Scientist: Which part of the target does the binder cover?

Colleague: The target is an electron transfer flavoprotein FAD-binding domain protein from Lachnoanaerobaculum. Our helical minibinder lies across a strand edge, neighbouring loops and helices near the C-terminus, a surface mixing hydrophobic and charged groups. All structures and binding outcomes here come from computation, not measurement.

Scientist: The target sequence is MEQYLDKNKCLSGNPETADIVISVGRGIRDIRYFNKILKLADMLNAQVVGTRPILDLGWISRDREVGLSGLKIAPKICITFGVSGANFHTMGLRGSNLIISVNNDKKANIFNIADYCVIKDVKSVIDKLCIDISKKRLKNTSDVVSFLLGYFDEYKINEI

The starting binder is MDPRARLARGETPEAREARRERLRELLRVELGRSPEEAEAWADRVDRYRAAVAAGLDPFDVWRN

The two are predicted to dock like this:
Amino acid sequence: MEQYLDKNKCLSGNPETADIVISVGRGIRDIRYFNKILKLADMLNAQVVGTRPILDLGWISRDREVGLSGLKIAPKICITFGVSGANFHTMGLRGSNLIISVNNDKKANIFNIADYCVIKDVKSVIDKLCIDISKKRLKNTSDVVSFLLGYFDEYKINEI
Amino acid sequence: MDPRARLARGETPEAREARRERLRELLRVELGRSPEEAEAWADRVDRYRAAVAAGLDPFDVWRN
């Protein structure tokens, strides 16, 4: 008998021990795309964190704000969507093995620490990634890491 | 400061090596890649970062 189901696994786990983390920033002001990010995170077995603007919208709890609060994460992969990269936020992300950042502003400070800099419309990247991941059977962390590394290293994101 | 050094986005040699080691660790430990493969991926990431710092589309390197 299954005794527990969580509609949003990505908001109920521990970001500090997660293998995959998605950080959401002020560039995501549309609840439809935040909900798409939650679905994406569940498919990647990721935890969702965010910047102060996302906390202020009431979309995440205070213990999921990365920055001055002292929350520090060190996932295998951190993906940022719409994050500008304020110094306090980047200080909480630097322990990540790989940082993939999506932002349409080529001058965003987040690109100072990102390993992969995806300078594209953030909503378009989210839409494409949701579709492409839904076609995959990602069974464990190794599958997820292999998929993400190949996906962002190759030209597939350019089709957006 | 050397303008070309600013294309590295203020990254010190020590910070660069720490970042590269975190990537190599991911590839070796999680994906079982050889030390040679892990080094090659770190180099690929550095080329990607350099293209972005220069204002180039890093995926255009594939076409040129």

The binder has 64 residues, so any higher residue number belongs to the target. Each variant is built on the incumbent, the best design so far, and compared with it. What does Leu26Gln/Tyr48Pro do?

Colleague: Leu26 rests against Lys76, Asn97 and Val145, while Tyr48 lies on Tyr116 and hydrogen-bonds to the Cys117 backbone. The variant is predicted to bind far worse, with no reliable pose. Proline may disrupt the binder's third helix, and glutamine offers less hydrophobic surface.

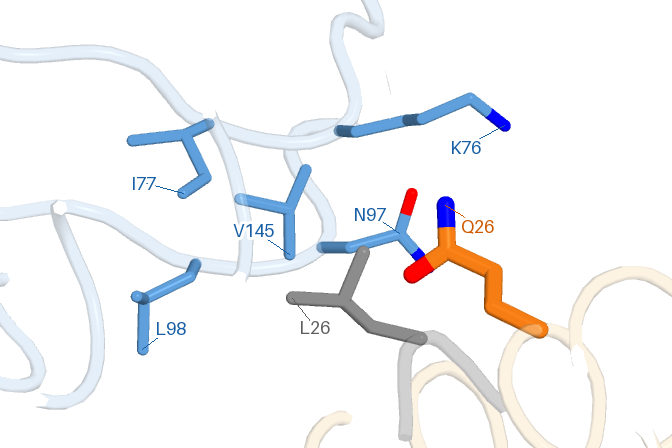
Leu26Gln is overlaid on the incumbent's pose near Lys76, Asn97 and Val145, with the old side chain gray, the new one orange and target residues blue. Each close-up shows one of several predicted models, with close polar atoms joined by dashes; the description keeps to bonds found in a majority of the models.

Scientist: And Arg22Leu/Leu23Val/Leu26Phe/Leu31Tyr?

Colleague: Arg22 hydrogen-bonds to the backbone of Arg94 and Ser96. Leu23 grazes Asn97 and Leu98, and Leu26 and Leu31 both touch Val145. Predicted binding is much weaker, and the pose is uncertain. Leucine cannot make arginine's side-chain bonds, and the rings may crowd the interface.

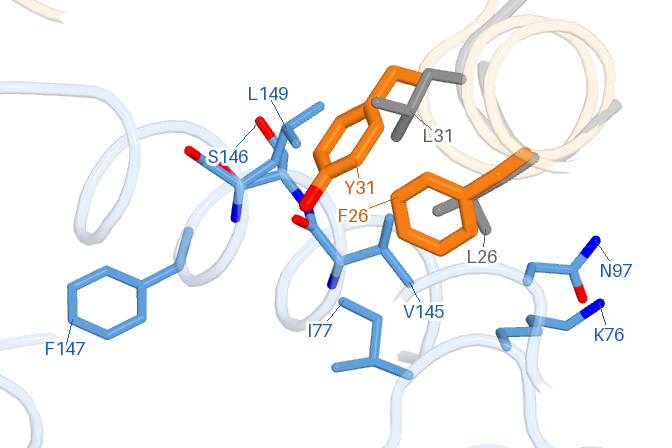
Leu31Tyr and Leu26Phe are overlaid on the incumbent's pose near Asn97, Val145 and Ser146.

Scientist: What about Glu25Gln/Glu30Lys/Arg44Gln/Val52Asp?

Colleague: Glu25 brushes Asn97, Glu30 pairs with Lys76 and hydrogen-bonds to Ser142, Arg44 pairs with Asp153, and Val52 touches Cys117. This is a far poorer predicted binder, with no dependable placement. Giving up both salt bridges and facing Lys76 with another lysine are plausible causes.

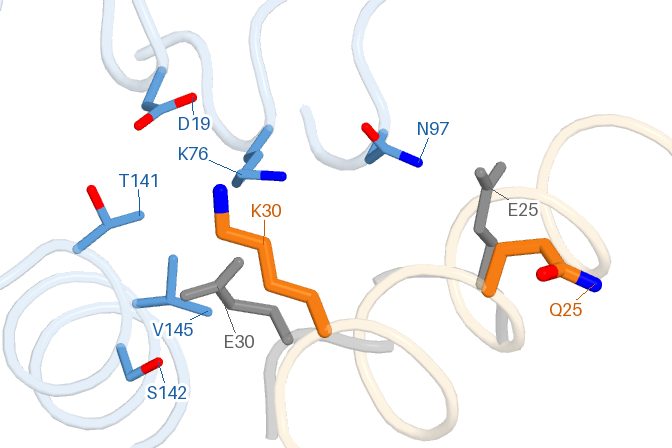
Glu30Lys and Glu25Gln are overlaid on the incumbent's pose near Lys76, Asn97 and Ser142.

Scientist: How does Arg9Gly/Arg19Val/Arg22Phe/Tyr48Arg fare?

Colleague: Arg9 bonds to Asn112, Arg19 pairs with Asp115, Arg22 holds the loop around Ser96, and Tyr48 meets the strand edge. Predicted binding is greatly reduced. No clear pose emerges, perhaps because so many polar links go at once.

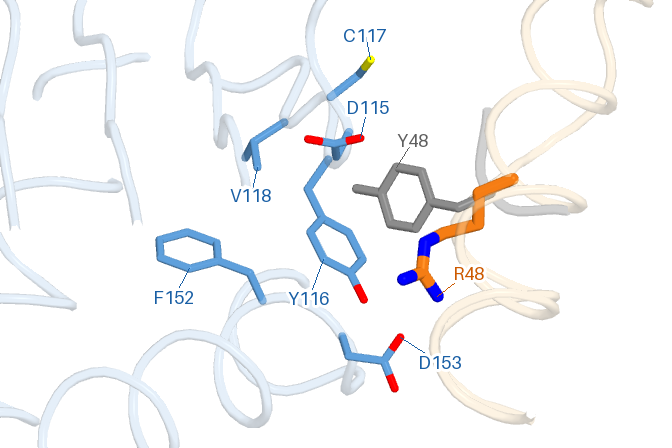
Tyr48Arg is overlaid on the incumbent's pose near Tyr116 and Cys117.

Scientist: And Ala5Arg/Arg33Tyr/Arg44Glu/Trp62Tyr?

Colleague: Ala5 and Arg33 have no persistent target contact, Arg44 pairs with Asp153, and Trp62 leans on Tyr155. I expect a much weaker binder, and its position is unresolved. Repulsion between Glu44 and Asp153 is one possible explanation.

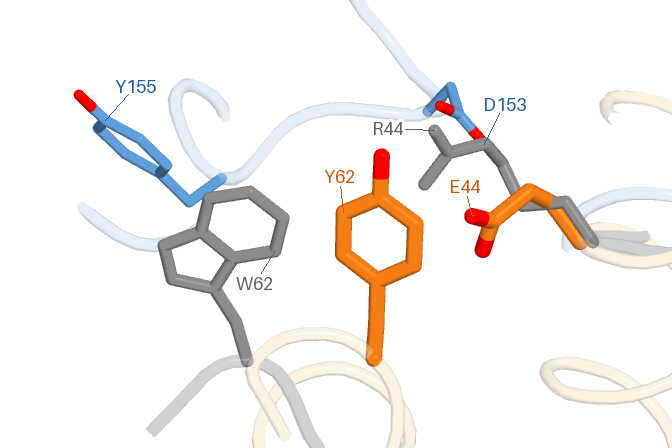
Trp62Tyr and Arg44Glu are overlaid on the incumbent's pose near Tyr155 and Asp153.

Scientist: What happens with Leu26Phe/Glu30Ala/Arg44Gln/Phe59His?

Colleague: Leu26 touches Val145, Glu30 and Arg44 form salt bridges, and Phe59 sits against Tyr155, Ile157 and Asn158. Predicted binding falls sharply, without a trustworthy pose. The missing charge pairs may matter, though no mutation is isolated.

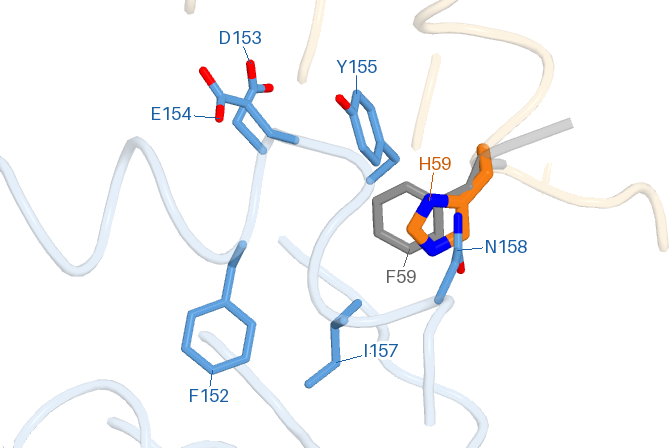
Phe59His is overlaid on the incumbent's pose near Tyr155, Ile157 and Asn158.

Scientist: What about Trp41Arg alone?

Colleague: Trp41 lies against Leu149 and Asp153. The variant is predicted to bind worse, and its placement is doubtful. In this background, the ring's cover over Leu149 is probably hard to replace.

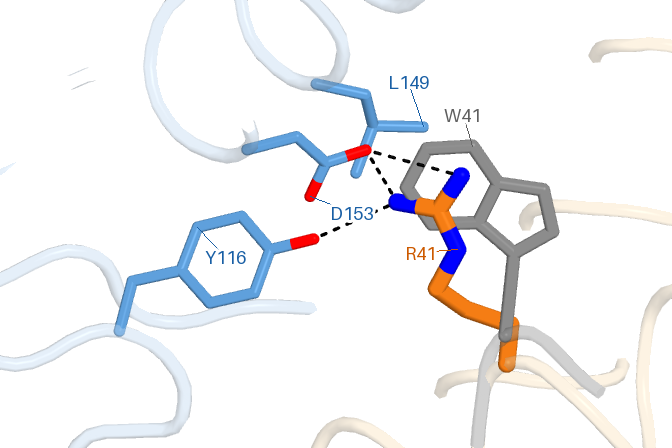
Trp41Arg is shown with Tyr116, Leu149 and Asp153.

Scientist: And Trp62Arg?

Colleague: Trp62, in the binder's tail, rests on Tyr155. Predicted binding is improved, making this the incumbent. Arg62 only skims Tyr155, while Trp41 gains a hydrogen bond to Tyr116. The benefit may come indirectly, from the binder settling differently.

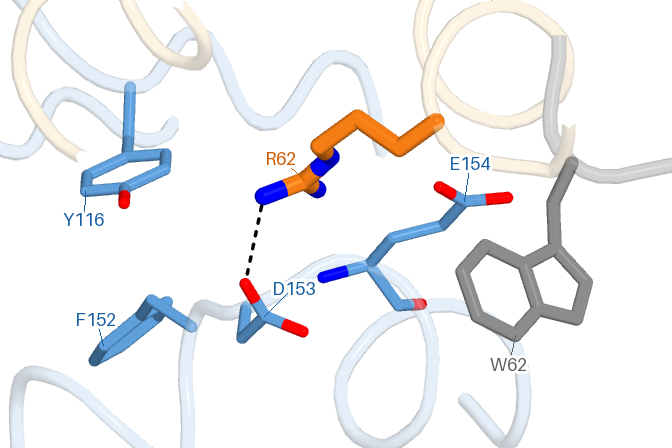
Trp62Arg is shown near Phe152, Asp153 and Glu154, with the old binder overlaid on the new pose.

Scientist: How about Ala15Gln/Phe59Tyr?

Colleague: Ala15 has no regular target contact, and Phe59 now touches Glu154, Ile157 and Asn158. This is a better predicted binder, and both mutations carry forward. Tyr59 meets Val118 and hydrogen-bonds to the Phe152 backbone, while Leu23 and Leu26 pick up Leu98. Gln15 stays clear of the target, so the new hydroxyl is the likelier cause, though it isn't tested alone.

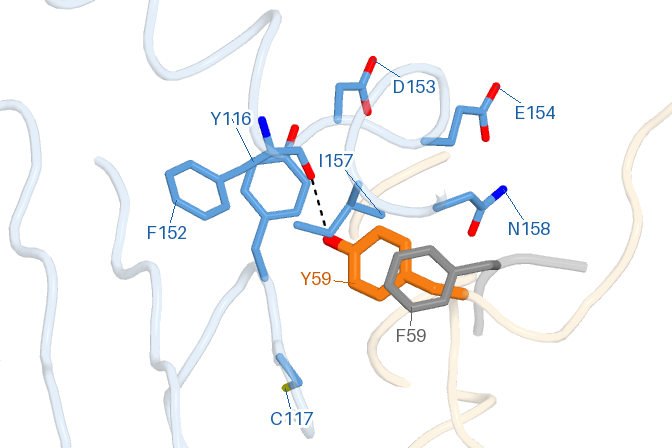
Phe59Tyr is shown with Phe152, Glu154, Ile157 and Asn158.

Scientist: What does Val29Gly/Trp41Arg do?

Colleague: Val29 makes no lasting target contact. Trp41 now touches Leu98, Tyr116 and Leu149, and hydrogen-bonds to Tyr116. Predicted binding is far weaker. Arg41 keeps that bond and touches Asp153, but leaves both leucines. Lost hydrophobic packing could be responsible, as could glycine loosening the second helix.

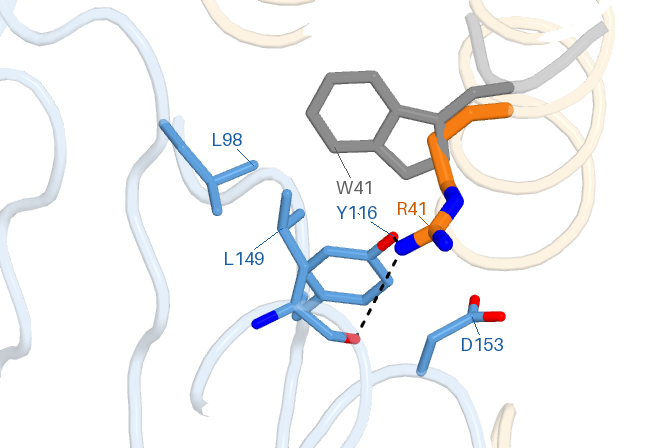
Trp41Arg is shown with Leu98, Tyr116, Leu149 and Asp153.

Scientist: And Arg9Thr/Arg33Trp/Trp41Arg/Tyr48His?

Colleague: In the incumbent, neither Arg9 nor Arg33 holds the target steadily. Trp41 covers Leu98, Tyr116 and Leu149, and Tyr48 touches Tyr116 and bonds to Asp153. The variant is expected to be a stronger binder and becomes the incumbent.

Trp33 now lies on Leu149, and Arg41 touches Leu149 while forming a salt bridge with Asp153. His48 bonds to the Cys117 backbone, Arg19 regains Asp115, and Thr9 grazes Asn112. Trp33 may supply the hydrophobic cover that the earlier Arg41 variants lack, but the credit belongs to the combination.

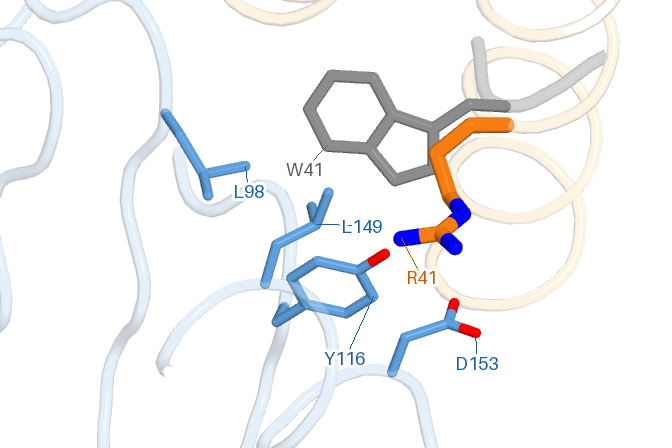
Trp41Arg is shown among Leu98, Tyr116, Leu149 and Asp153.

Scientist: What about Arg22Gln/Leu27Tyr/His48Met/Tyr59Phe?

Colleague: Leu27 touches Leu149. Arg22, His48 and Tyr59 all bond to target backbone, at Arg94 and Ser96, Cys117, and Phe152 respectively. The variant is predicted to bind much worse, with no settled pose. Methionine and phenylalanine lack the polar groups for those bonds, which may contribute.

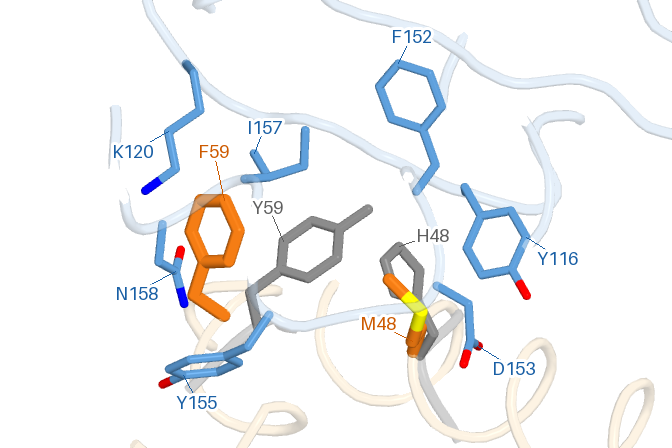
Tyr59Phe and His48Met are overlaid on the incumbent's pose near Tyr116 and Phe152.

Scientist: And Arg22Asn/Glu30Ser/Asp57Tyr/Tyr59Arg?

Colleague: Arg22 grips the Ser96 loop, Glu30 engages Lys76 and Ser142, Asp57 brushes Lys120 and Asn158, and Tyr59 touches Val118, Phe152 and Asn158. Predicted binding is heavily reduced. Asn22 retains only Asn97, Ser30 trades the salt bridge for a hydrogen bond, and Arg59 disengages. Tyr57 reaches Lys106 and Ile119, apparently too little to compensate.

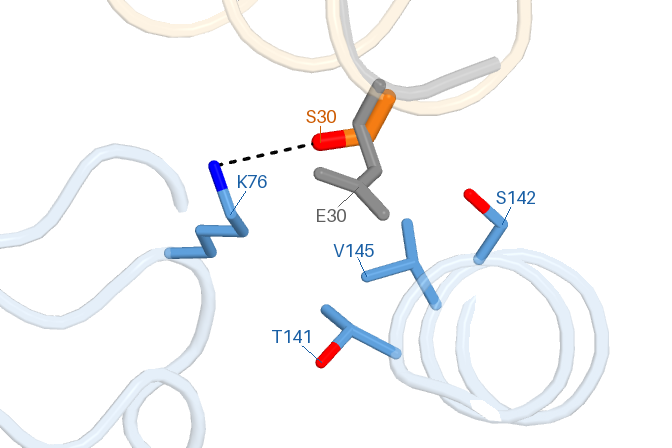
Glu30Ser is shown with Lys76, Ser142 and Val145.

Scientist: How does Leu26Asn/Arg41Lys/Arg44His/Tyr59Ala do?

Colleague: Leu26 nestles against Leu98 and Val145, both arginines pair with Asp153, and Tyr59 bonds to Phe152. It is a much poorer predicted binder, with no convincing placement. Reduced packing and weaker charge pairing could both be involved.

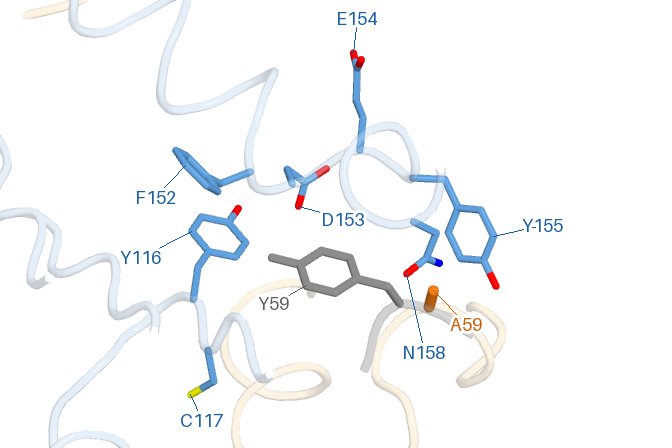
Tyr59Ala is overlaid on the incumbent's pose near Phe152 and Asn158.

Scientist: And Arg22Gln/Arg44Lys/His48Trp/Tyr59Thr?

Colleague: The old residues bond to the Ser96 loop, Asp153, Cys117 and Phe152, in that order. Predicted binding is much weaker. Lys44 keeps the salt bridge, but Gln22 bonds to Gly95 in place of Arg94 and Ser96. Trp48 packs without the Cys117 bond, and Thr59 loses steady contact. The lost backbone bonds seem the likeliest cause.

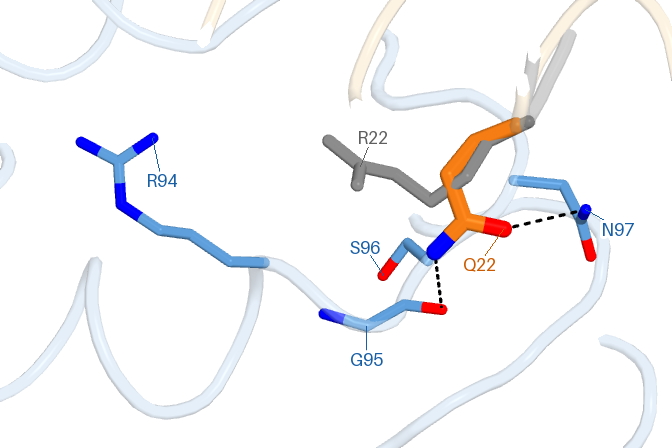
Arg22Gln is shown with Arg94, Gly95, Ser96 and Asn97.

Scientist: What about Asp60Val?

Colleague: Asp60 just brushes Asn158. Predicted binding is essentially unchanged, and the incumbent stays. Val60 makes no consistent contact, suggesting this position contributes little.

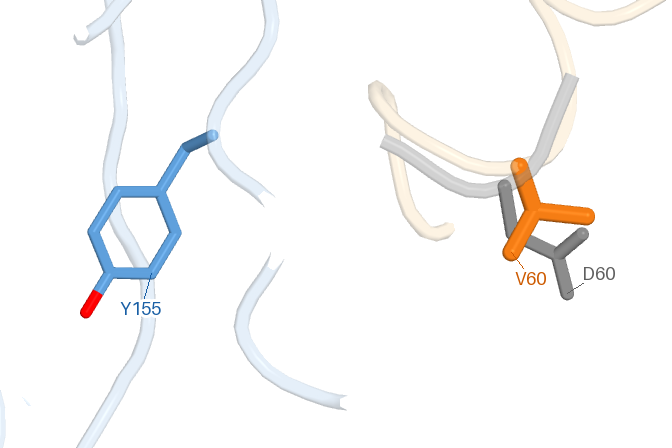
Asp60Val is shown with Tyr155.

Scientist: And Arg22Asp/Leu31Val/Arg44Tyr/Tyr59Trp?

Colleague: Arg22 holds the Ser96 loop, Leu31 spans Ser142, Val145 and Ser146, Arg44 pairs with Asp153, and Tyr59 bonds to Phe152. The variant is expected to be a far weaker binder. Trp59 packs widely and bonds to the Cys117 backbone. However, Asp22 keeps only a main-chain bond to Asn97, Val31 only Val145, and Tyr44 swaps the salt bridge for packing on Tyr116. Trp33 and Arg41 also leave Leu149. Broad contact at one spot apparently cannot offset these losses.

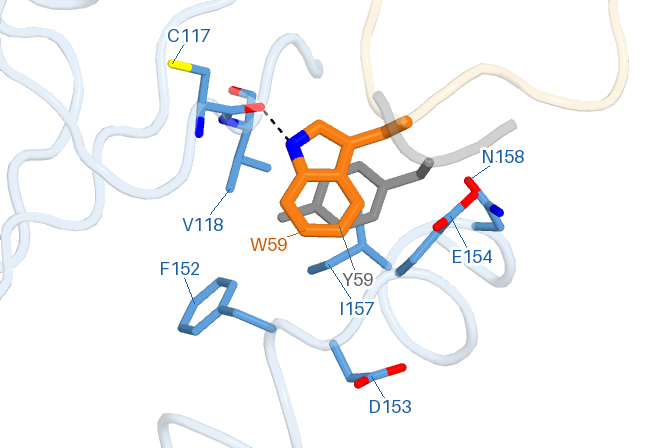
Tyr59Trp is shown with Cys117, Val118, Phe152 and Ile157.

Scientist: What does Arg41Lys/Arg49Thr do?

Colleague: Arg41 touches Leu149 and pairs with Asp153, while Arg49 bonds to the backbone of Asn112 and Ala114. Predicted binding is reduced. Lys41 keeps the salt bridge but leaves Leu149, as does Leu27. Thr49 touches Asp115 without the backbone bonds. Arginine's reach and flat, bond-donating tip probably offer more than charge alone.

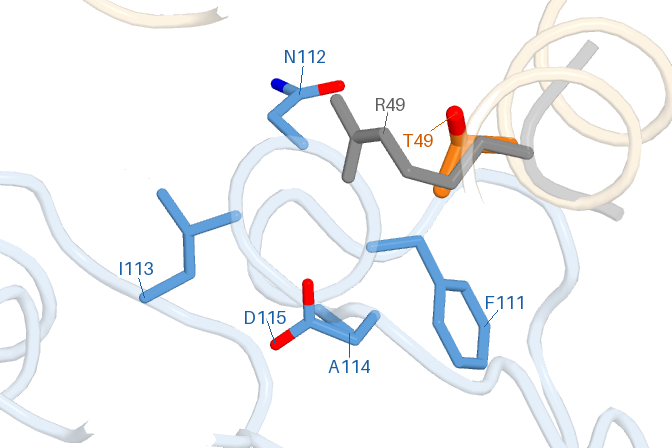
Arg49Thr is shown with Asn112, Ala114 and Asp115.

Scientist: Which design is best overall?

Colleague: The incumbent, carrying Arg9Thr/Ala15Gln/Arg33Trp/Trp41Arg/Tyr48His/Phe59Tyr/Trp62Arg. It is predicted to bind far better than the start, and its modelled interface is confident.

Its sequence is MDPRARLATGETPEQREARRERLRELLRVELGWSPEEAEARADRVDRHRAAVAAGLDPYDVRRN

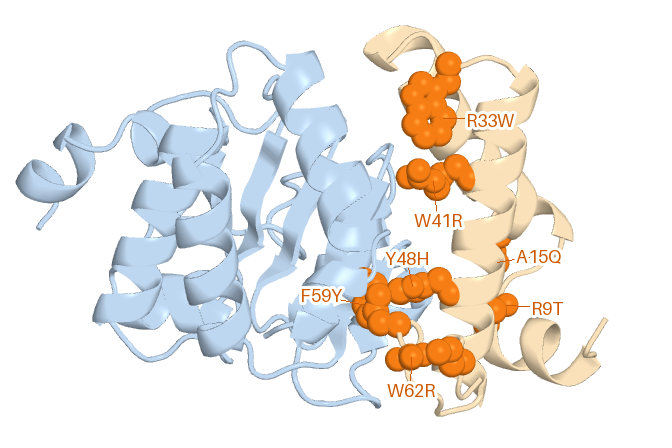
The final complex is shown with the target pale blue, the binder pale orange and side chains that differ from the start as orange spheres.

Scientist: So what does this target want from a binder?

Colleague: The predictions favor hydrogen bonds to its exposed backbone: from Arg22 to Arg94 and Ser96, Arg49 to Asn112 and Ala114, His48 to Cys117, and Tyr59 to Phe152. They favor matched charges, with Glu30 at Lys76 and Ser142, Arg19 at Asp115, and Arg41 and Arg44 at Asp153. They also favor hydrophobic cover, with Leu26 and Leu31 on Val145, Leu27 and Trp33 on Leu149, and Val45 and Val52 along the strand edge.

Most of these preferences are inferred from combined mutations, and context matters: Arg41 succeeds only alongside Trp33 and its companion changes. Position 60 tolerates valine, and position 62 does better with arginine than tryptophan. Avoid shortening the side chains that reach target backbone, removing or reversing the paired charges, uncovering Leu149, or putting proline or glycine into the contacting helices.